# Designing a minibinder against a Deinococcus cytochrome c domain

The target was a cytochrome c domain-containing protein from Deinococcus.

Target sequence: MSRILPLMVLLAGTSLAAVNVKSGQAIYTANCAGCHGAKAQGNVGPNLHEAAGWSAAIFRRAMLKSVDDHGVALKAPMPNWGKIGFAGDKGKAPTTTEISNLQAYLKTLK

Starting binder: MLTIEEVKKSYDTALKEVTKEMIKLKENPDGVMPYIGAQVKYLQNILNLKKKYKKDKKKLKELEKIDDQFGDDVQKLTEKYLD

Predicted starting complex, target first:
């Protein structure tokens, strides 16, 4: 009795709390891989291994404000994603969910 | 064989295409993929030429200056059309 019925509520909550690495991969492939490489190893843009390890808040600030972990402006051609959005965002700033999913995917590439 | 002159030609082509795509973004904000894609040919060319000359410090320094200028030019276009 108690073991099965409470899990239905927990499963719904668990599903809402989980990051989506597959969605993060889609974001990365569409927006980032052309410059940072298929595995974020670096190409014309830097290796993203360090950025994957930043706090969620620092990584989110980098995507929304176009600054590094010290607050120094990222240089073009690195897009200011806060101003243009990811592919599919229709010019709106990326959501916290999209950014969390992207960072989660990057963490799998270590 | 890829040359510095061919890289500079792809540089100019990329800036023209980026400008066109940035103008389209003002009218239709779904155009981020064409805007990013307009730079890829140049970015691949400059990277490949840096690999070709990885042991030639003088040519690498010249290529780094070209790449820095490309970044500055795209930044100026972004400020002009997307800010």
């Amino acid at each position: 009795m108690s073991r099965i019925l409470p899990l239905m509520v927990l499963l719904a909550g668990t599903s809402l709390a989980a990051v989506n690495v597959k969605s993060g991969q889609a974001i990365y492939t569409a927006n980032c891989a052309g410059c940072h490489g298929a595995k974020a190893q670096g190409n014309v843009g830097p290796n993203l291994h360090e950025a994957a390890g930043w706090s969620a808040a620092i990584f989110r600030r980098a995507m929304l404000k176009s600054v590094d972990d010290h607050g120094v402006a990222l240089k073009a051609p690195m897009p200011n994603w806060g101003k243009i959005g990811f592919a599919g965002d229709k010019g709106k700033a990326p959501t916290t969910t999209e950014i969390s999913n992207l960072q989660a995917y990057l963490k799998t590439l270590k | 064989m890829l040359t510095i002159e061919e890289v500079k030609k792809s540089y100019d082509t990329a800036l023209k295409e980026v400008t066109k795509e940035m103008i389209k973004l003002k009218e239709n904000p779904d155009g981020v993929m064409p805007y990013i894609g307009a730079q890829v040919k140049y970015l691949q060319n400059i990277l490949n030429l840096k690999k070709k000359y990885k042991k030639d410090k003088k040519k690498l320094k010249e290529l780094e200056k070209i790449d820095d200028q490309f970044g500055d030019d795209v930044q100026k276009l972004t400020e002009k059309y997307l800010d």

Every structure and outcome here came from computer prediction, not from an assay.

## Helices 2 and 3 against the target

The first design combined Val32Leu + Gly71Arg + Gln75Glu. The starting binder could not be placed reliably on the target, so the old residues had no dependable contacts. With these substitutions, predicted binding improved greatly, and the design became the baseline.

On binder helix 2, Leu32 settled against the target's Trp81, Phe86 and Ala87. On helix 3, Arg71 hydrogen-bonded to the target backbone at Val44 and Ala76, and Glu75 did so at Ala76. Hydrophobic packing and backbone bonds probably fixed the pose together, though no single substitution could be credited.

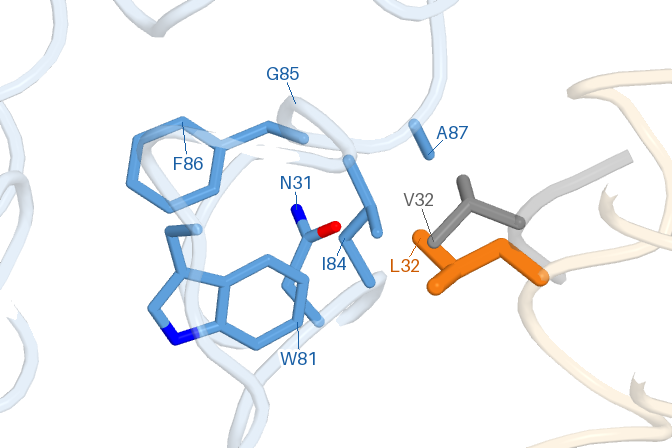
Val32Leu near target Trp81, Phe86 and Ala87, with the old side chain gray, the new one orange and target residues blue. Each close-up shows one of several predicted models, with close polar atoms joined by dashes; the text counts only contacts that most of the models share.

Pro29Ile replaced a helix 2 proline that rested on the target's Lys90 and Gly91. After this substitution, predicted affinity was far lower. Isoleucine found no stable contact, suggesting that proline's compact, rigid ring suited this target loop.

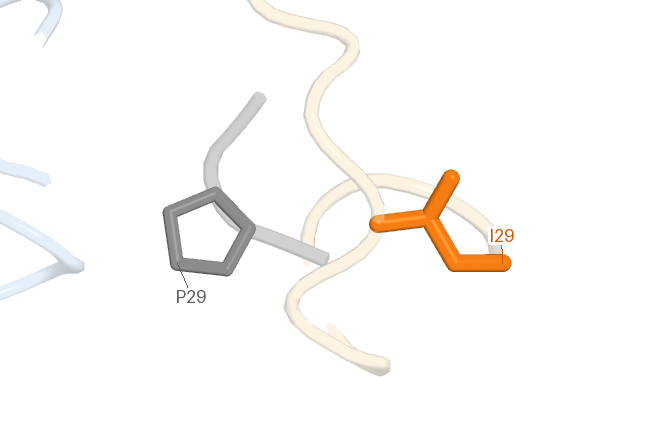
Pro29Ile, with the old binder laid onto the new pose and no target residue close enough to draw.

Val40Ile enlarged a side chain lying against target Gly34. When it was made, modelled binding went down sharply. Ile40 still met Gly34 and binder Tyr35 reached target Ile84, but the binder's Gln39 lost target Pro77, while its Gln44 and Leu47 lost target Asn43. The extra carbon may have shifted the helix at a close-fitting spot.

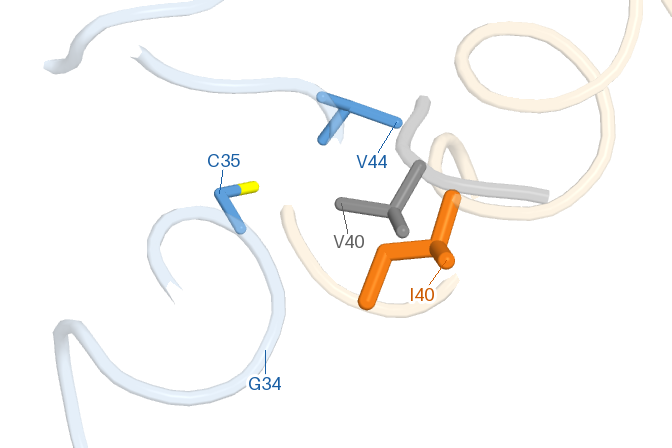
Val40Ile beside target Gly34, Cys35 and Val44.

Leu32Val + Gln44Met + Asp83Asn changed the leucine on target Trp81, a hydrogen-bond partner of target Asn43 and a salt-bridge partner of target Lys83. With these, the binder was predicted to bind less tightly. Val32 traded target Phe86 for Ile84, Met44 touched target Val44 without bonding to Asn43, and neutral Asn83 made only a hydrogen bond to Lys83. Any of these could have contributed.

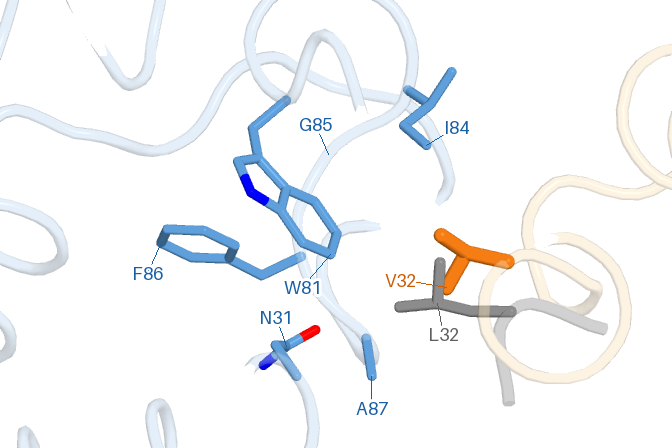
Leu32Val near target Trp81, Ile84, Phe86 and Ala87.

Gln39Val altered a residue lying against target Pro77, and left computed binding about as it was. Valine kept that contact. Binder Val40 and Val74 gained packing while Leu32 and Leu43 lost some, so the changes may have cancelled. The baseline stayed.

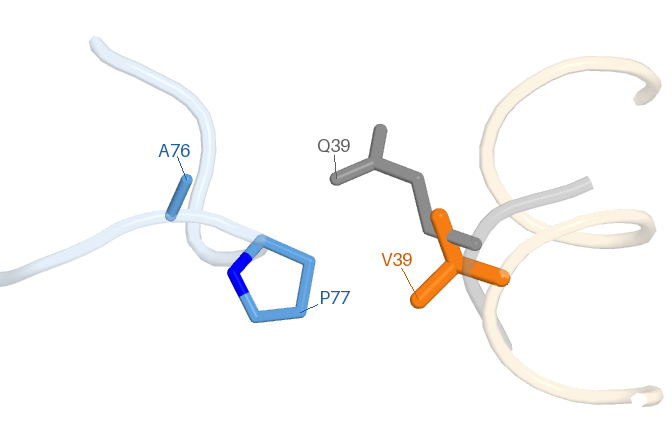
Gln39Val beside target Ala76 and Pro77.

## Helix 1 and the flanks of the interface

In Leu25Gln + Leu47Ala + Glu75Asp, the old residues respectively grazed target Ile84, leaned on Asn43 and bonded to the Ala76 backbone. According to the model, binding was essentially unaffected, and the design was not kept. Gln25 had no steady partner and Ala47 only brushed Asn43, but Asp75 preserved the backbone bond. Neither leucine seemed essential in this combination.

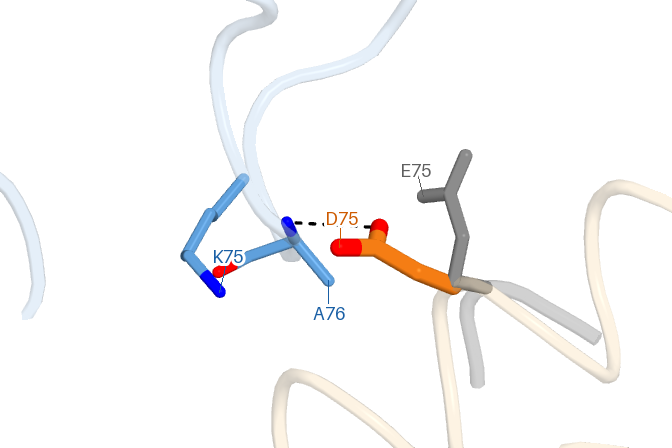
Glu75Asp beside target Lys75 and Ala76.

Glu27Lys reversed the charge of a helix 1 residue with no lasting target contact. With it, predicted binding improved, and Lys27 joined the baseline. The lysine had no steady partner either, so contacts did not explain the gain. Longer-range electrostatics was one possibility.

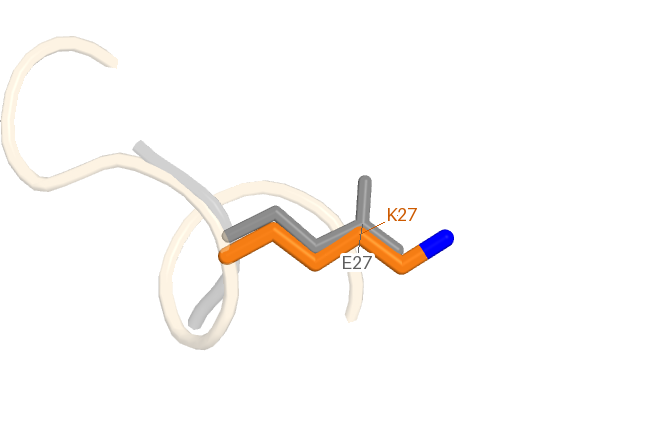
Glu27Lys, with no target residue near enough to draw.

Gly31Asn added a side chain at a helix 2 position that did not engage the target. Afterward, expected affinity was about the same, and glycine stayed. The asparagine also made no stable contact, probably explaining the tolerance.

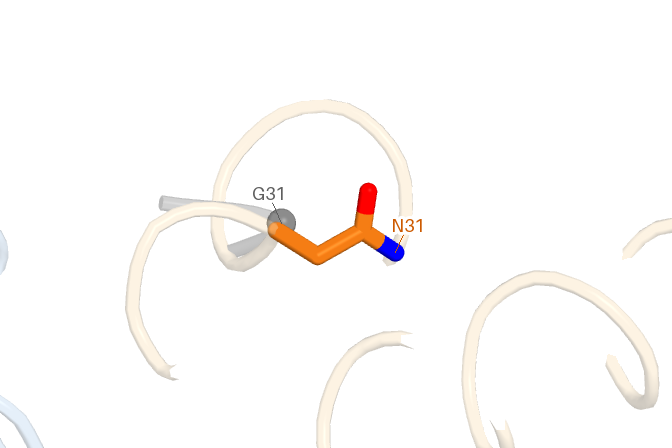
Gly31Asn, with no target residue within drawing distance.

Pro29Gly removed the ring that lay against target Lys90 and Gly91. When it was made, predicted binding fell steeply. Glycine held neither contact, and binder Leu32 lost target Phe86. Since both a bulkier and a smaller residue fared badly, proline's shape or backbone restraint likely mattered.

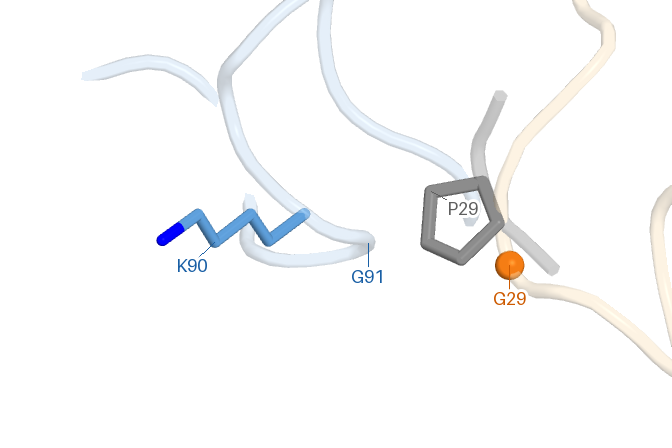
Pro29Gly beside target Lys90 and Gly91.

## The target loops at Val44 and Pro77

Gln39Phe + Gln44Ser + Leu47Asn changed one residue touching target Pro77 and two touching target Asn43. With these, the modelled binder appeared to bind far less tightly. Phe39 reached target Val44 as well as Pro77, but Ser44 and Asn47 only skimmed the surface, and the Asn43 hydrogen bond disappeared. That loss, or crowding by the aromatic ring, may have been responsible.

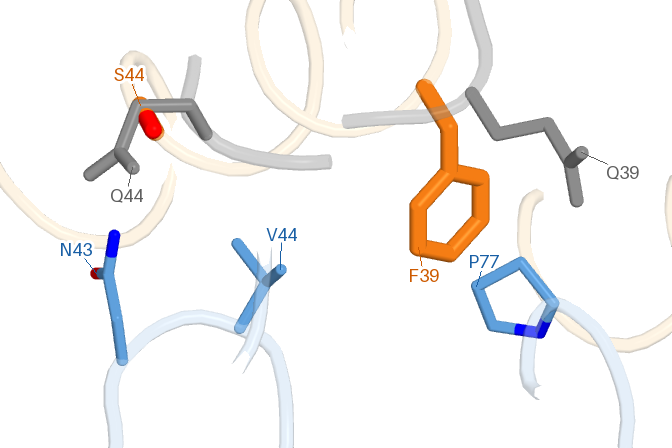
Gln39Phe + Gln44Ser near target Asn43, Val44 and Pro77.

Arg71His + Val74Asn + Glu75Leu replaced the helix 3 residues that bonded to the target backbone at Val44 and Ala76 and covered Ala76 and Pro77. The combination greatly weakened predicted binding, leaving no reliable bound arrangement. Histidine lacks arginine's reach, asparagine is more polar than valine, and leucine's side chain cannot hydrogen-bond, so several holds may have failed together.

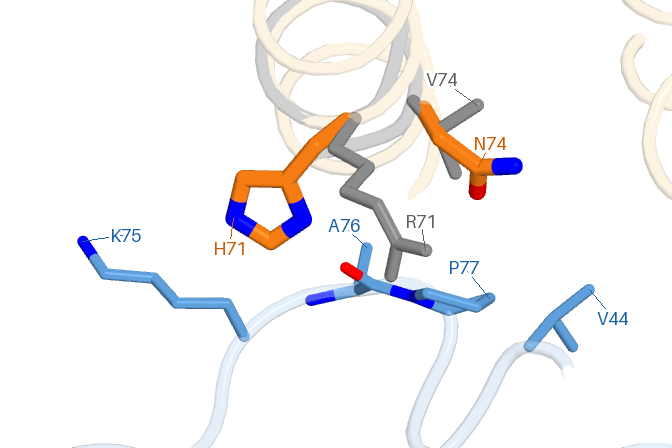
Arg71His + Val74Asn laid onto the earlier pose, near target Val44, Lys75, Ala76 and Pro77.

Gln39Leu again changed the glutamine against target Pro77. According to the model, it increased binding, and this design became the baseline. Leu39 stayed on Pro77, which gained contact with binder Val74 and lost it with binder Leu43. Leucine probably suited the nonpolar proline ring better than glutamine, while offering more reach than valine, which had made little difference.

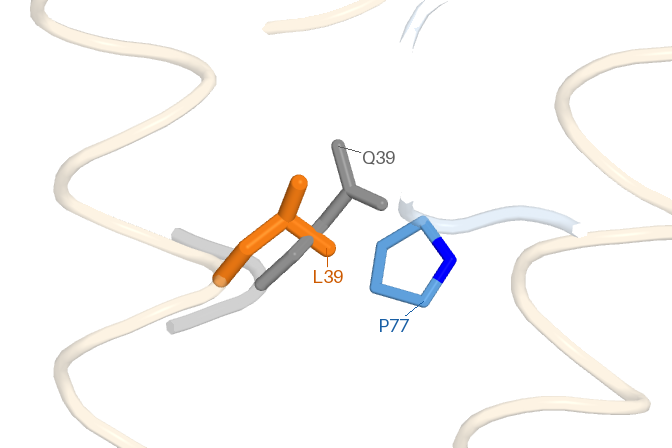
Gln39Leu beside target Pro77.

## The Trp81 patch and the polar contacts

Leu32Arg + Val40Asp + Asp83Tyr altered residues touching, in turn, target Trp81 and Ala87, Gly34 and Cys35, and Lys83. With these, computed binding weakened. Arg32 bonded to the target backbone at Ile84 and Gly85 but left Trp81, Asp40 made only glancing contact, and Tyr83 exchanged the salt bridge for packing and a backbone bond to target Asn80. Binder Glu75 also lost its backbone bond. Placing charges at two nonpolar contacts plausibly cost more than the new bonds returned.

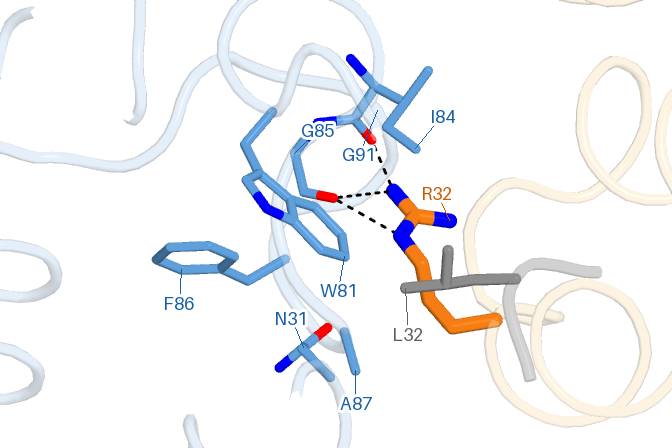
Leu32Arg near target Trp81, Ile84, Gly85, Phe86 and Ala87.

Leu32Ala trimmed the side chain spanning target Trp81 and Ala87. After this substitution, predicted affinity was lower. Alanine reached only Trp81, and binder Glu75 lost its bond to target Ala76, suggesting that leucine's bulk helped seat the wider interface.

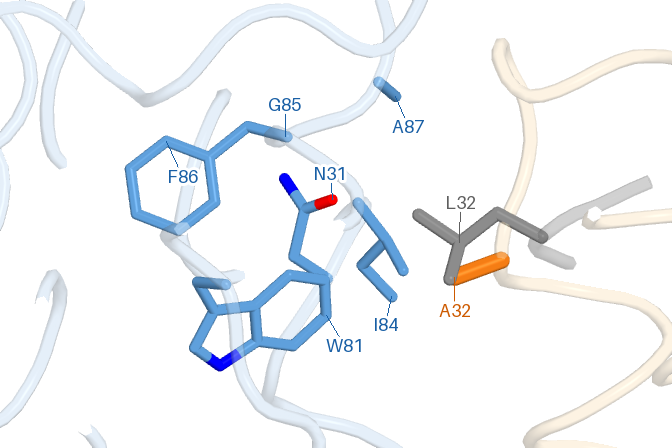
Leu32Ala near target Trp81, Phe86 and Ala87.

Glu75Gln restored the starting residue where glutamate bonded to the target's Ala76 backbone. When it was made, modelled binding stayed roughly level, and the baseline kept glutamate. Glutamine made the same contacts, as aspartate had, so hydrogen bonding seemed to matter more than charge.

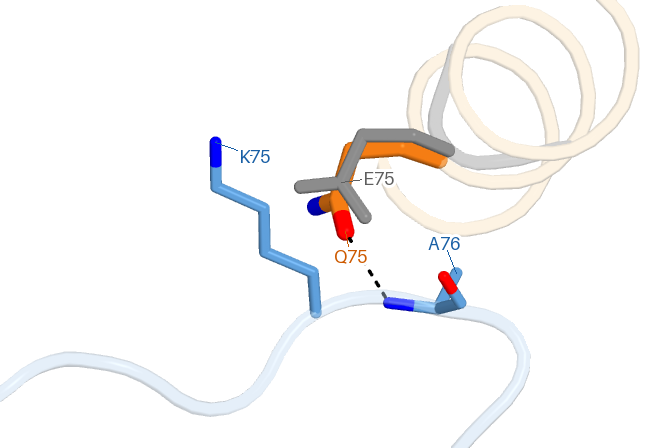
Glu75Gln beside target Lys75 and Ala76.

Leu32Ile + Met33Ile + Gln44Lys changed the leucine on target Trp81 and Ala87, the methionine on target Ala30 and the glutamine bonded to target Asn43. With these, the binder was expected to bind less tightly. Ile32 kept both partners and added target Ile84, but Ile33 and Lys44 scarcely reached theirs. The lost packing and hydrogen bond were plausible causes, though neither was tested alone.

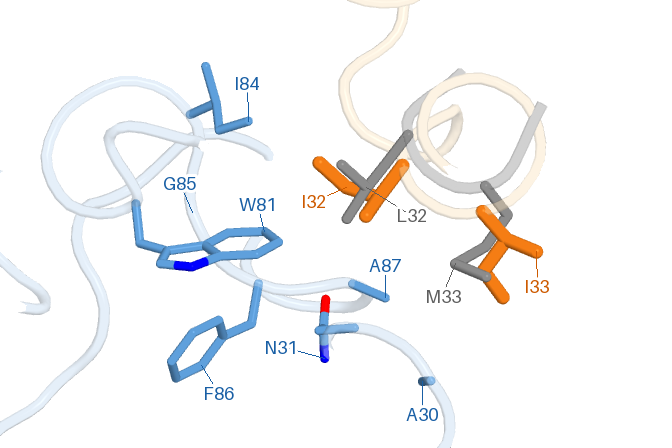
Leu32Ile + Met33Ile near target Ala30, Trp81, Ile84 and Ala87.

## The whole interface

The best design overall carried Glu27Lys + Val32Leu + Gln39Leu + Gly71Arg + Gln75Glu. It had a confidently modelled interface and was predicted to bind far better than the starting binder.

Final binder: MLTIEEVKKSYDTALKEVTKEMIKLKKNPDGLMPYIGALVKYLQNILNLKKKYKKDKKKLKELEKIDDQFRDDVEKLTEKYLD

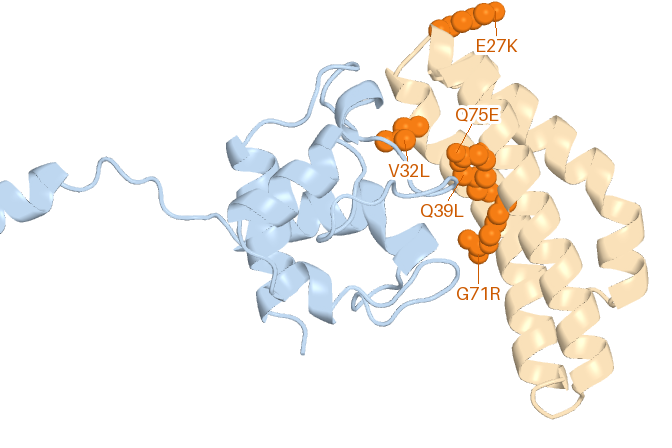
The final complex, with the target pale blue, the binder pale orange and side chains that differ from the start as orange spheres.

The predictions favored a closely fitted, mostly nonpolar face on binder helix 2: Pro29 against target Lys90 and Gly91, Leu32 across Trp81 and Ala87, Leu39 on Pro77, and a small Val40 against Gly34 and Cys35. Single substitutions supported each of these choices, as well as Lys27 outside the contact surface.

Polar contacts completed the interface, with binder Gln44 bonding to target Asn43, Arg71 and Glu75 to the target backbone, and Asp83 pairing with target Lys83. Their support came mostly from combined substitutions, and position 75 also accepted glutamine or aspartate. The predictions argued against replacing binder Pro29, shrinking Leu32 or enlarging Val40 and, less certainly, against charging the nonpolar face or removing those polar bonds.